# Mutating a nanobody against a tetratricopeptide repeat protein

The binder covers a surface of helices and adjoining loops on a tetratricopeptide repeat protein from Comamonadaceae. All structures and binding effects described here are calculated, with none measured.

Target sequence: MDPRAQKEAQLTEALNAYAEGQFDEAIVKLTPLADAPELPLTLQIKARKFMAFSHCAAGRPRPCRQQFELALEQDPTFQLTEAEKGHPVWGREFINARNAARSKRNTRKTS

Starting nanobody, 113 residues: QVQLVESGGGLVQPGRSLRLSCAASGYPISMMYMAWYRQAPGKQRELVASISIRGRAKYADSVKGRFTISRDNGKNTVYLQMNSLKPEDTAVYYCNVYGSDYWGQGTQVTVSS

In silico complex, binder last:
């Protein structure tokens, strides 16, 4: 199996683990994918997004926000889908991550 | 923003059945890990059942084989089918988005002999 196909298969496995509520298993599988050069940026960002989702659903809001911040550093245009916006578990953490990214930009401009 | 409304509680005799409903609004339950909790007078709230996004259910030992959690994503509703009810099942039953502080108002279930 070529390296990209192997990593896409692992992404699928990680998303299944998330869907079954196996959040730590999902994070372990997603970690090597989030910056894997074999994957296009869109799939790297998807891996990082689901790491955030998994942390939040496991009751770990700080790591959840950190993954969103990393996704926004990697791609400033990163946005949650319409179906994901306002989610009661991670929606607030994404807003907080966006605000932190804006605050960092504003601080650099005014300093 | 998400709102949860429980219904279906009531007064029943031991051995009878009830079906509780949790109608969610504001966001689709298809993206949420959902749970039922209960709280008897003078006791702490306890997890009764949970259901994953894929539909995998988990149950407290005290209700296994008697209760069934299910979800209908099209109706944005979670159910708790409670069979073979016992007096010790008497409680206020709450629907919850797992991992959050979003709770319904609760529905009273009373099982009296």
């Amino acid at each position: 199996m070529d390296p990209r196909a192997q990593k896409e298969a692992q992404l699928t496995e990680a998303l299944n683990a998330y869907a079954e509520g196996q959040f730590d298993e999902a994070i372990v599988k997603l970690t090597p994918l989030a910056d894997a050069p074999e994957l296009p940026l869109t799939l790297q960002i998807k891996a990082r997004k689901f790491m955030a989702f998994s942390h939040c659903a496991a009751g770990r809001p700080r790591p959840c926000r950190q993954q969103f911040e990393l996704a926004l550093e990697q791609d400033p245009t990163f946005q949650l889908t319409e179906a994901e916006k306002g989610h009661p578990v991670w929606g607030r953490e994404f807003i907080n991550a966006r605000n932190a990214a804006r605050s960092k930009r504003n601080t650099r401009k005014t300093s | 923003q998400v709102q949860l409304v429980e219904s279906g509680g009531g007064l029943v005799q031991p051995g009878r059945s009830l079906r509780l409903s949790c109608a969610a609004s504001g966001y689709p339950i298809s993206m949420m890990y959902m749970a039922w909790y209960r709280q008897a007078p003078g006791k702490q709230r306890e997890l009764v059942a949970s259901i994953s996004i894929r539909g995998r259910a988990k149950y407290a030992d005290s209700v296994k084989g008697r209760f069934t959690i299910s979800r209908d994503n099209g109706k944005n509703t979670v159910y708790l089918q409670m069979n073979s009810l016992k007096p010790e099942d008497t409680a206020v039953y709450y629907c919850n988005v797992y991992g959050s502080d979003y709770w319904g108002q609760g529905t009273q279930v009373t099982v009296s002999s």

Numbering is sequential along each chain, not by an antibody scheme. Each mutant is built on and compared with the incumbent, the best design so far.

## 1. Y27R and Y102F

Binder Y27 in CDR1 rests against target G86, and Y102 in CDR3 against target P88. The mutant comes out behind in the prediction and has no reliable placement. Both mutations alter contacts with one loop, so either could be responsible.

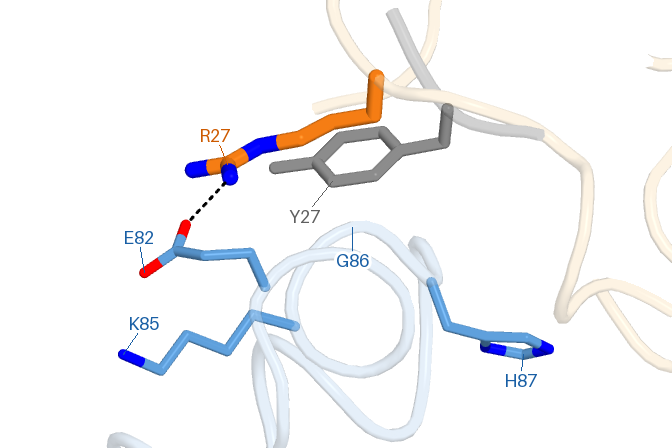
Y27R beside target E82, K85, G86 and H87, with the old side chain gray, the new one orange and target residues blue. Throughout, dashed lines are the polar contacts of just the one model drawn; only those that persist from model to model count as bonds in the text.

## 2. I53L and Y98T

I53 in CDR2 packs against target Y18 and shares a backbone hydrogen bond with A19, while Y98 only grazes target A57 and V89. The pair is predicted to boost binding and becomes the incumbent.

L53 keeps the backbone bond but leaves Y18, and T98 hydrogen-bonds to the A57 backbone. Binder Y33 gains packing with target Y18 and A19, while M31 loses its backbone bond to target H87 and Y102 leaves P88. The smaller threonine may let the binder settle differently, though neither mutation is isolated.

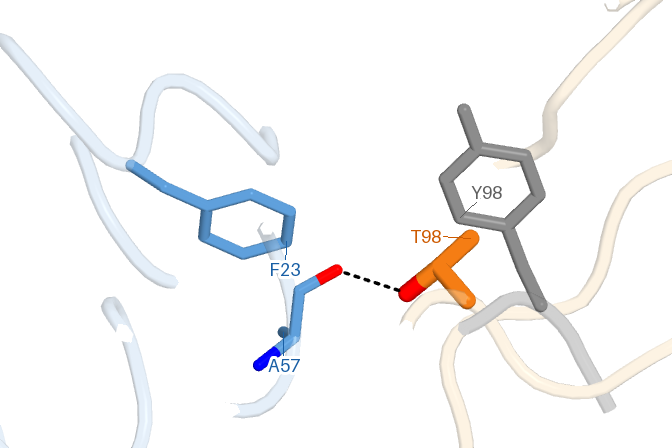
Y98T with target F23 and A57.

## 3. G99Q

G99 in CDR3 skims target C56, A57, G59 and V89. Glutamine here is computed to be unfavorable. It reaches target A58 and G59, and backbone bonds form elsewhere, but binder Y33 loses its packing with A19. This spot may need glycine's small size or flexibility.

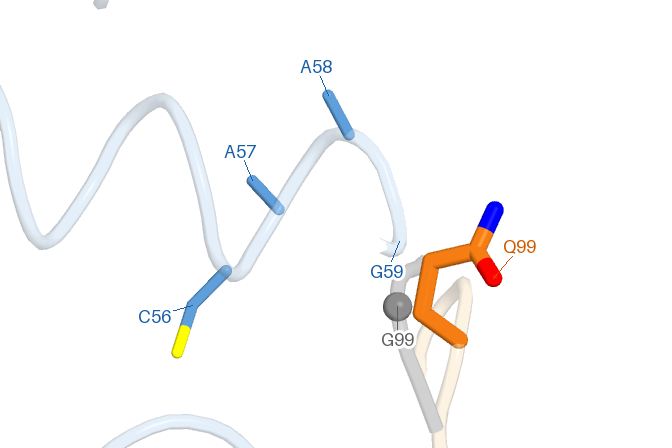
G99Q with target C56, A57, A58 and G59.

## 4. Y33R and G99L

Y33 in CDR1 lies against target Y18, A19, G21 and F23, hydrogen-bonding to the backbone of the first two. G99 makes only glancing contact. The mutant falls far behind in the prediction, with no dependable pose. Charge on a largely nonpolar patch and bulk at 99 are both plausible causes.

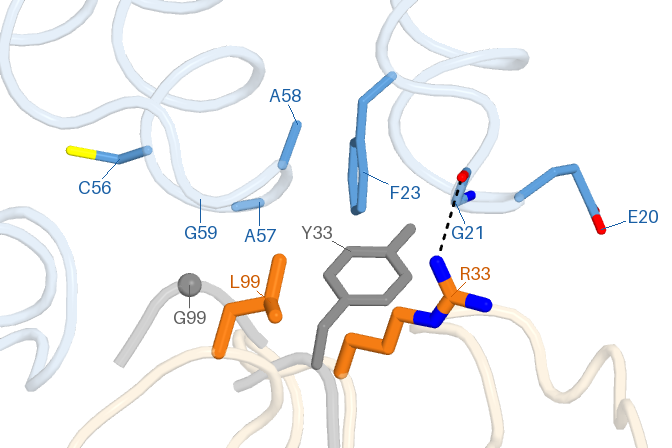
Y33R and G99L with target E20, G21, F23 and C56 through G59.

## 5. Y27R and R56H

In the incumbent, Y27 hydrogen-bonds to the target A83 backbone and packs against A83, G86, H87 and P88. R56 in CDR2 forms a salt bridge with target E20. These mutations are expected to reduce affinity, and the docking becomes uncertain. Arginine may fit the loop poorly, and the shorter, mostly neutral histidine is unlikely to sustain the bridge.

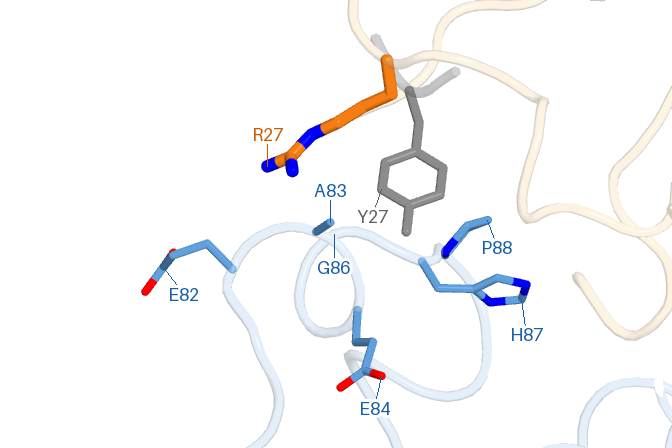
Y27R with target E82, A83, E84, G86, H87 and P88.

## 6. S52D and K58N

Binder S52 sits against target E20, while K58 brushes target G21 and Q22. The combination is predicted to diminish binding and yields no trustworthy arrangement. Repulsion between the new aspartate and E20 is a reasonable guess, although K58N also removes a positive charge.

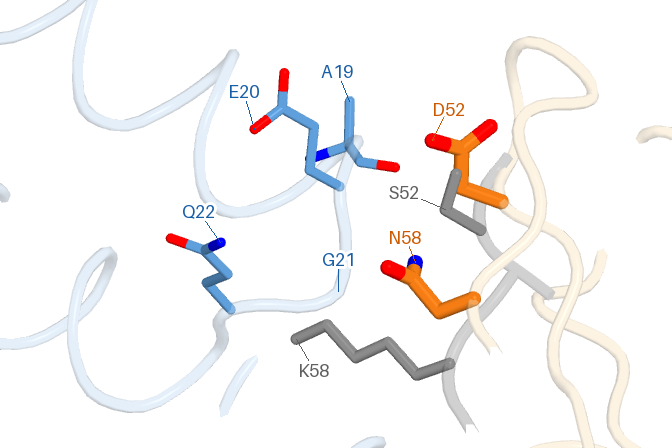
S52D and K58N with target A19, E20, G21 and Q22.

## 7. Y27W and G99R

Y27 lines the target loop from G86 to P88, and G99 lies lightly near target A57. The mutant is computed to be strongly unfavorable, with its position unresolved. Both replacements are larger, so crowding at either site could explain this.

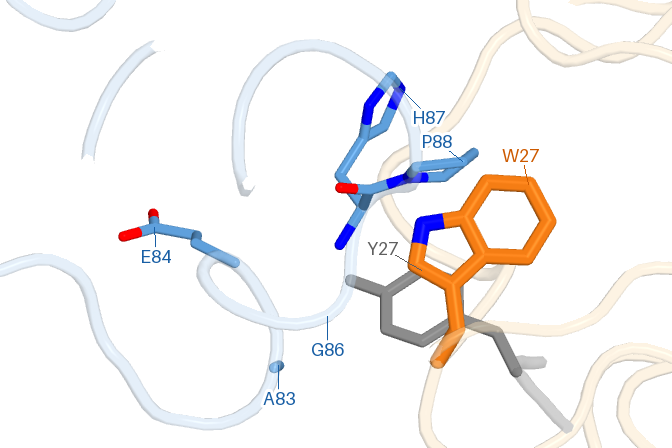
Y27W with target A83, E84, G86, H87 and P88.

## 8. M31Y and G99A

M31 in CDR1 touches target A83, and G99 scarcely meets the target. The pair comes out behind in the prediction, without a well-defined complex. A rigid ring may not fit where methionine does, or even a methyl group may be too much at 99.

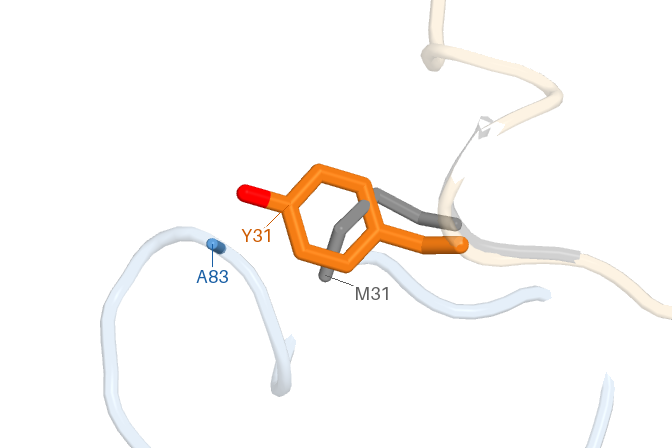
M31Y with target A83.

## 9. R56K

R56 pairs with the charge of target E20. Lysine leaves predicted binding about unchanged, and the incumbent stays. K56 touches E20 without the salt bridge, suggesting that the bridge is dispensable, at least while positive charge remains nearby.

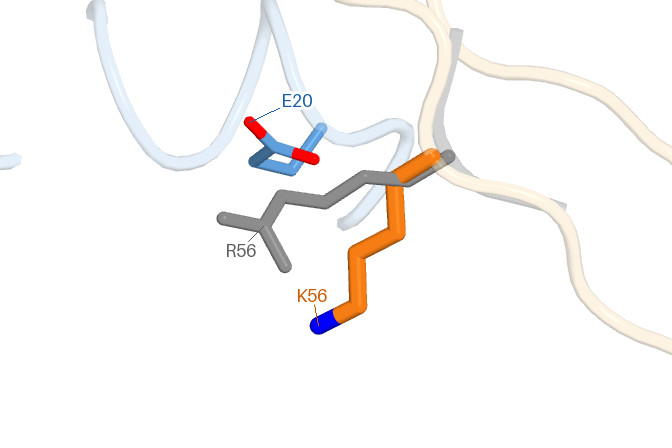
R56K with target E20.

## 10. R54L and S100G

R54 in CDR2 hydrogen-bonds to target N16, packs against A19 and E20, and forms a salt bridge with E20. S100 just reaches target V89. The pair is computed to be neutral and is not kept. L54 retains only the packing, and G100 still grazes V89. The arginine's polar contacts seem to add little, unless the two mutations offset each other.

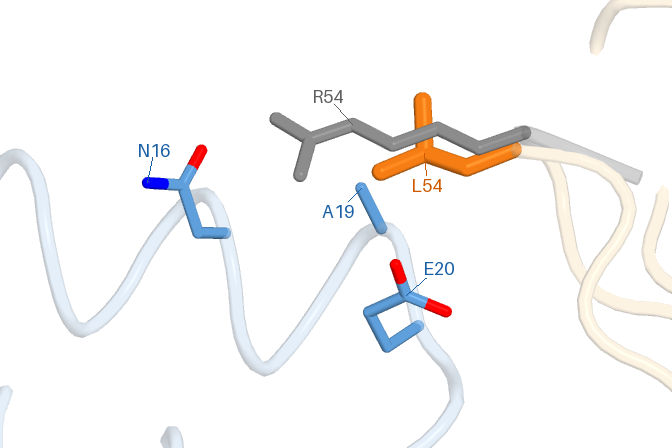
R54L with target N16, A19 and E20.

## 11. T98I

T98 hydrogen-bonds to the target A57 backbone. This mutant comes out level in the prediction, so threonine stays. I98 only brushes A57 and V89, and binder V97 leaves target P88. Meanwhile M31 bonds to target H87, S52 bonds to E20 and Y102 returns to P88, perhaps balancing the losses.

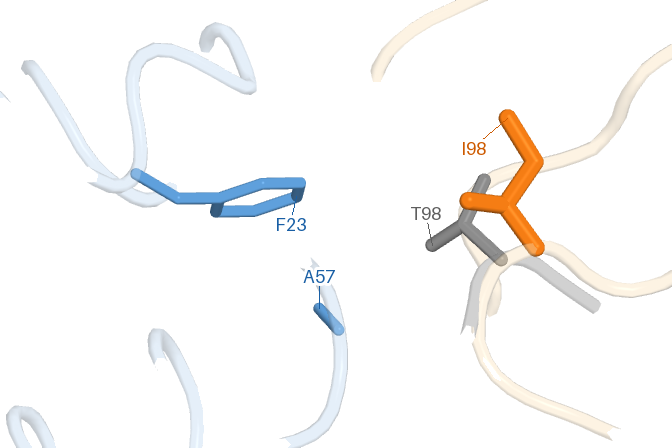
T98I with target F23 and A57.

## 12. M32Q

M32 in CDR1 packs against target P88. Glutamine is expected to reduce affinity sharply, and no convincing pose remains. The side chains are similar in length, so the likely problem is a polar amide where the proline ring favors a nonpolar partner.

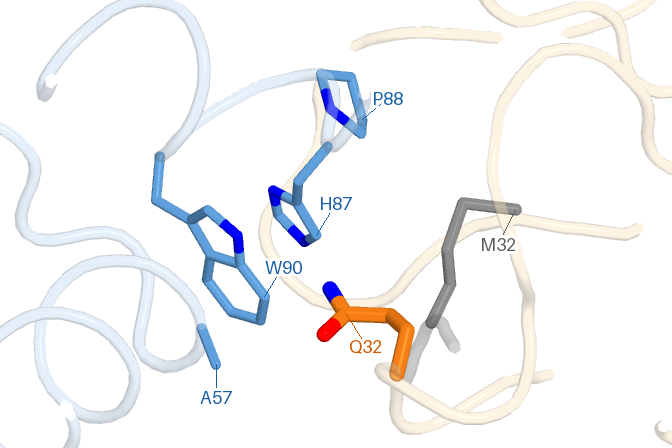
M32Q with target A57, H87, P88 and W90.

## 13. Y27S and R54K

Y27 spans target A83 and G86 through P88, while R54 engages target N16, A19 and E20. The mutant is predicted to diminish binding.

S27 touches only G86, and K54 keeps the salt bridge but loses N16. Binder Q1, V2 and M32 make new contacts with the G86 loop, while Y33 loses its packing with target Y18 and A19. Removing the ring at 27 may shift the binder away from that helix.

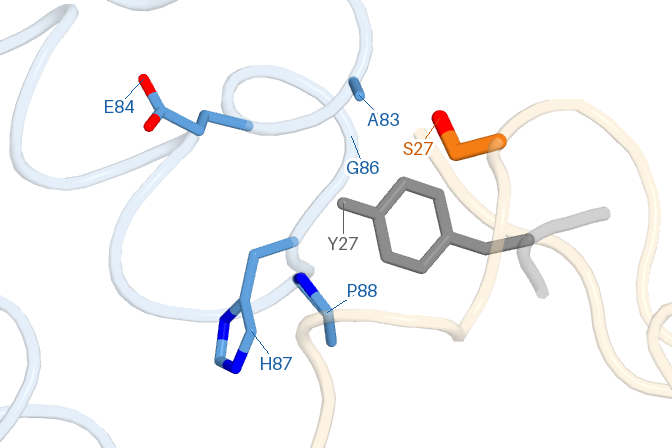
Y27S with target A83, E84, G86, H87 and P88.

## 14. Y27F and R54P

The Y27 hydroxyl can bond to the target A83 backbone, and R54 lies over target A19 and E20. This mutant lands far behind in the prediction and cannot be placed with confidence. Proline may distort CDR2 beside the backbone bond made by L53, and the lost hydroxyl could add to the cost.

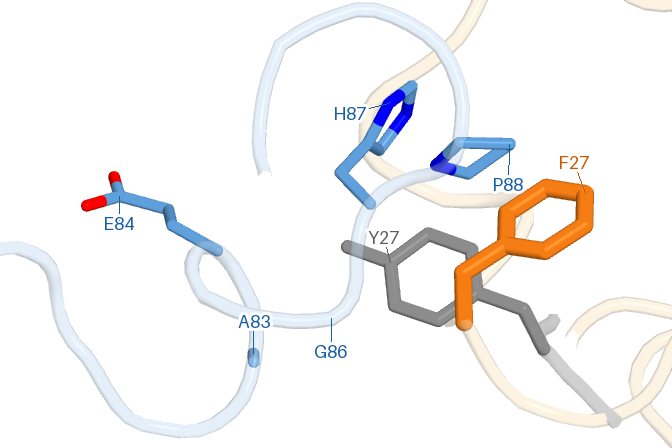
Y27F with target A83, E84, G86, H87 and P88.

## 15. Y33F

Y33 covers target Y18, A19, G21 and F23, with hydrogen bonds to the Y18 and A19 backbone. Phenylalanine is predicted to boost binding greatly, and this mutant becomes the incumbent.

F33 keeps all the packing without those bonds. Binder M31 regains its backbone bond to target H87, and S52 bonds to E20, though T98I produced both without predicted benefit. Perhaps the hydroxyl costs more to strip of water than its bonds repay, or keeps the ring from seating well.

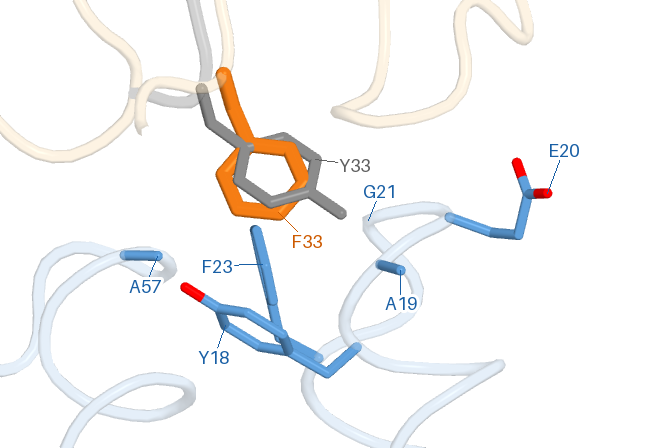
Y33F with target Y18 through G21, F23 and A57.

## 16. I29L and R54L

I29 in CDR1 has no steady target contact. R54 now hydrogen-bonds to target N16 and packs against N16, A19 and E20, without a salt bridge. The pair is expected to enhance affinity and is carried forward.

L29 stays off the target, and L54 rests against A19 and E20. The contacts do not explain the gain. R54L was neutral alongside S100G, so I29L or the changed background may matter.

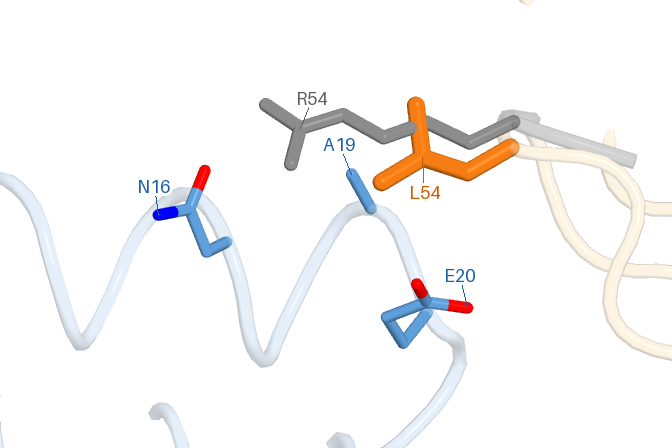
R54L with target N16, A19 and E20.

## 17. Y27F and T98D

Y27 bonds to the target A83 backbone and packs against G86, H87 and P88. T98 now only skims target F23, A57 and V89. The mutant is computed to be unfavorable.

F27 keeps the packing but loses the bond, D98 merely grazes V89, and binder M31 adds packing with target H87. The cost may come from the missing hydroxyl or from a charge in nonpolar surroundings.

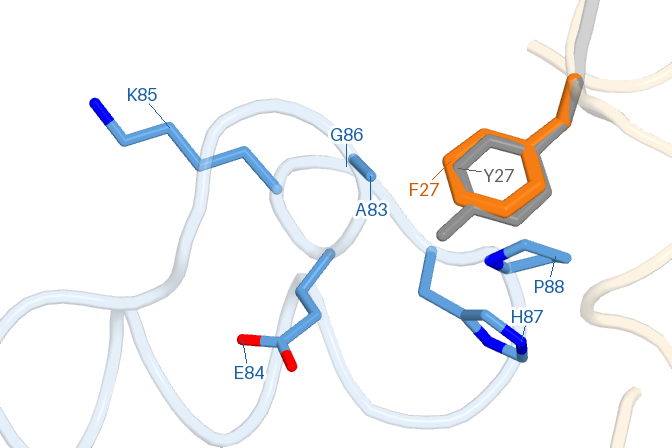
Y27F with target A83 through P88.

## 18. M32L and F33P

M32 contacts target P88, and F33 covers target Y18, A19, G21 and F23. The pair is predicted to diminish binding severely, leaving no credible pose. Proline removes the aromatic ring and constrains the backbone, which could suffice, so leucine at 32 cannot be judged separately.

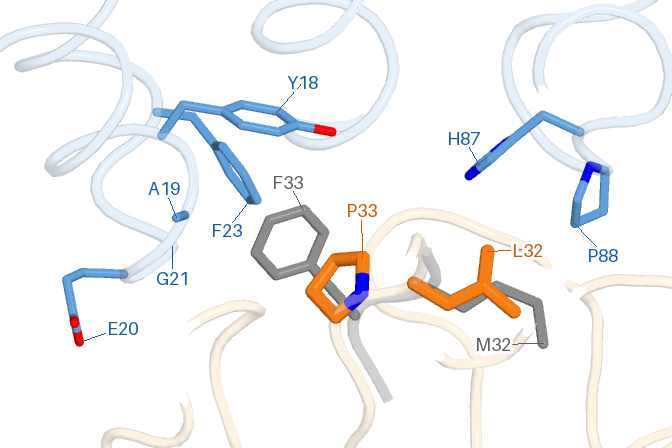
F33P and M32L with target Y18 through G21, F23, H87 and P88.

## The resulting design

The best design is mutant 16, carrying I29L, Y33F, I53L, R54L and Y98T. It comes out far ahead of the start in the prediction, with a confidently modelled interface.

Final sequence: QVQLVESGGGLVQPGRSLRLSCAASGYPLSMMFMAWYRQAPGKQRELVASISLLGRAKYADSVKGRFTISRDNGKNTVYLQMNSLKPEDTAVYYCNVTGSDYWGQGTQVTVSS

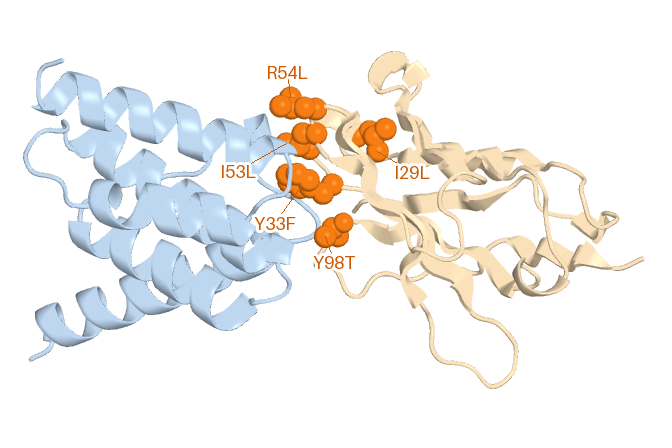
The final complex, with the target pale blue, the binder pale orange and side chains that differ from the start as orange spheres.

## What this target wants

Against target Y18, A19, G21 and F23, the predictions favor phenylalanine at binder position 33, the clearest single gain. Around target P88 they favor methionine over glutamine at 32, with V2 and V97 adding nonpolar contact and M31 bonding to target H87. Tyrosine looks preferable at 27, although every replacement came with a second mutation.

In CDR2, L53 holds a backbone bond to target A19, and leucine serves at 54. Target E20 is met by S52 and R56, with lysine also tolerated at 56. In CDR3, threonine or isoleucine suits 98, and glycine is favored at 99.

The predictions discourage a polar amide at 32 and added bulk at 99. More tentatively, since the evidence comes from paired mutations, they disfavor aspartate at 52 or 98, arginine at 33, and proline at 33 or 54.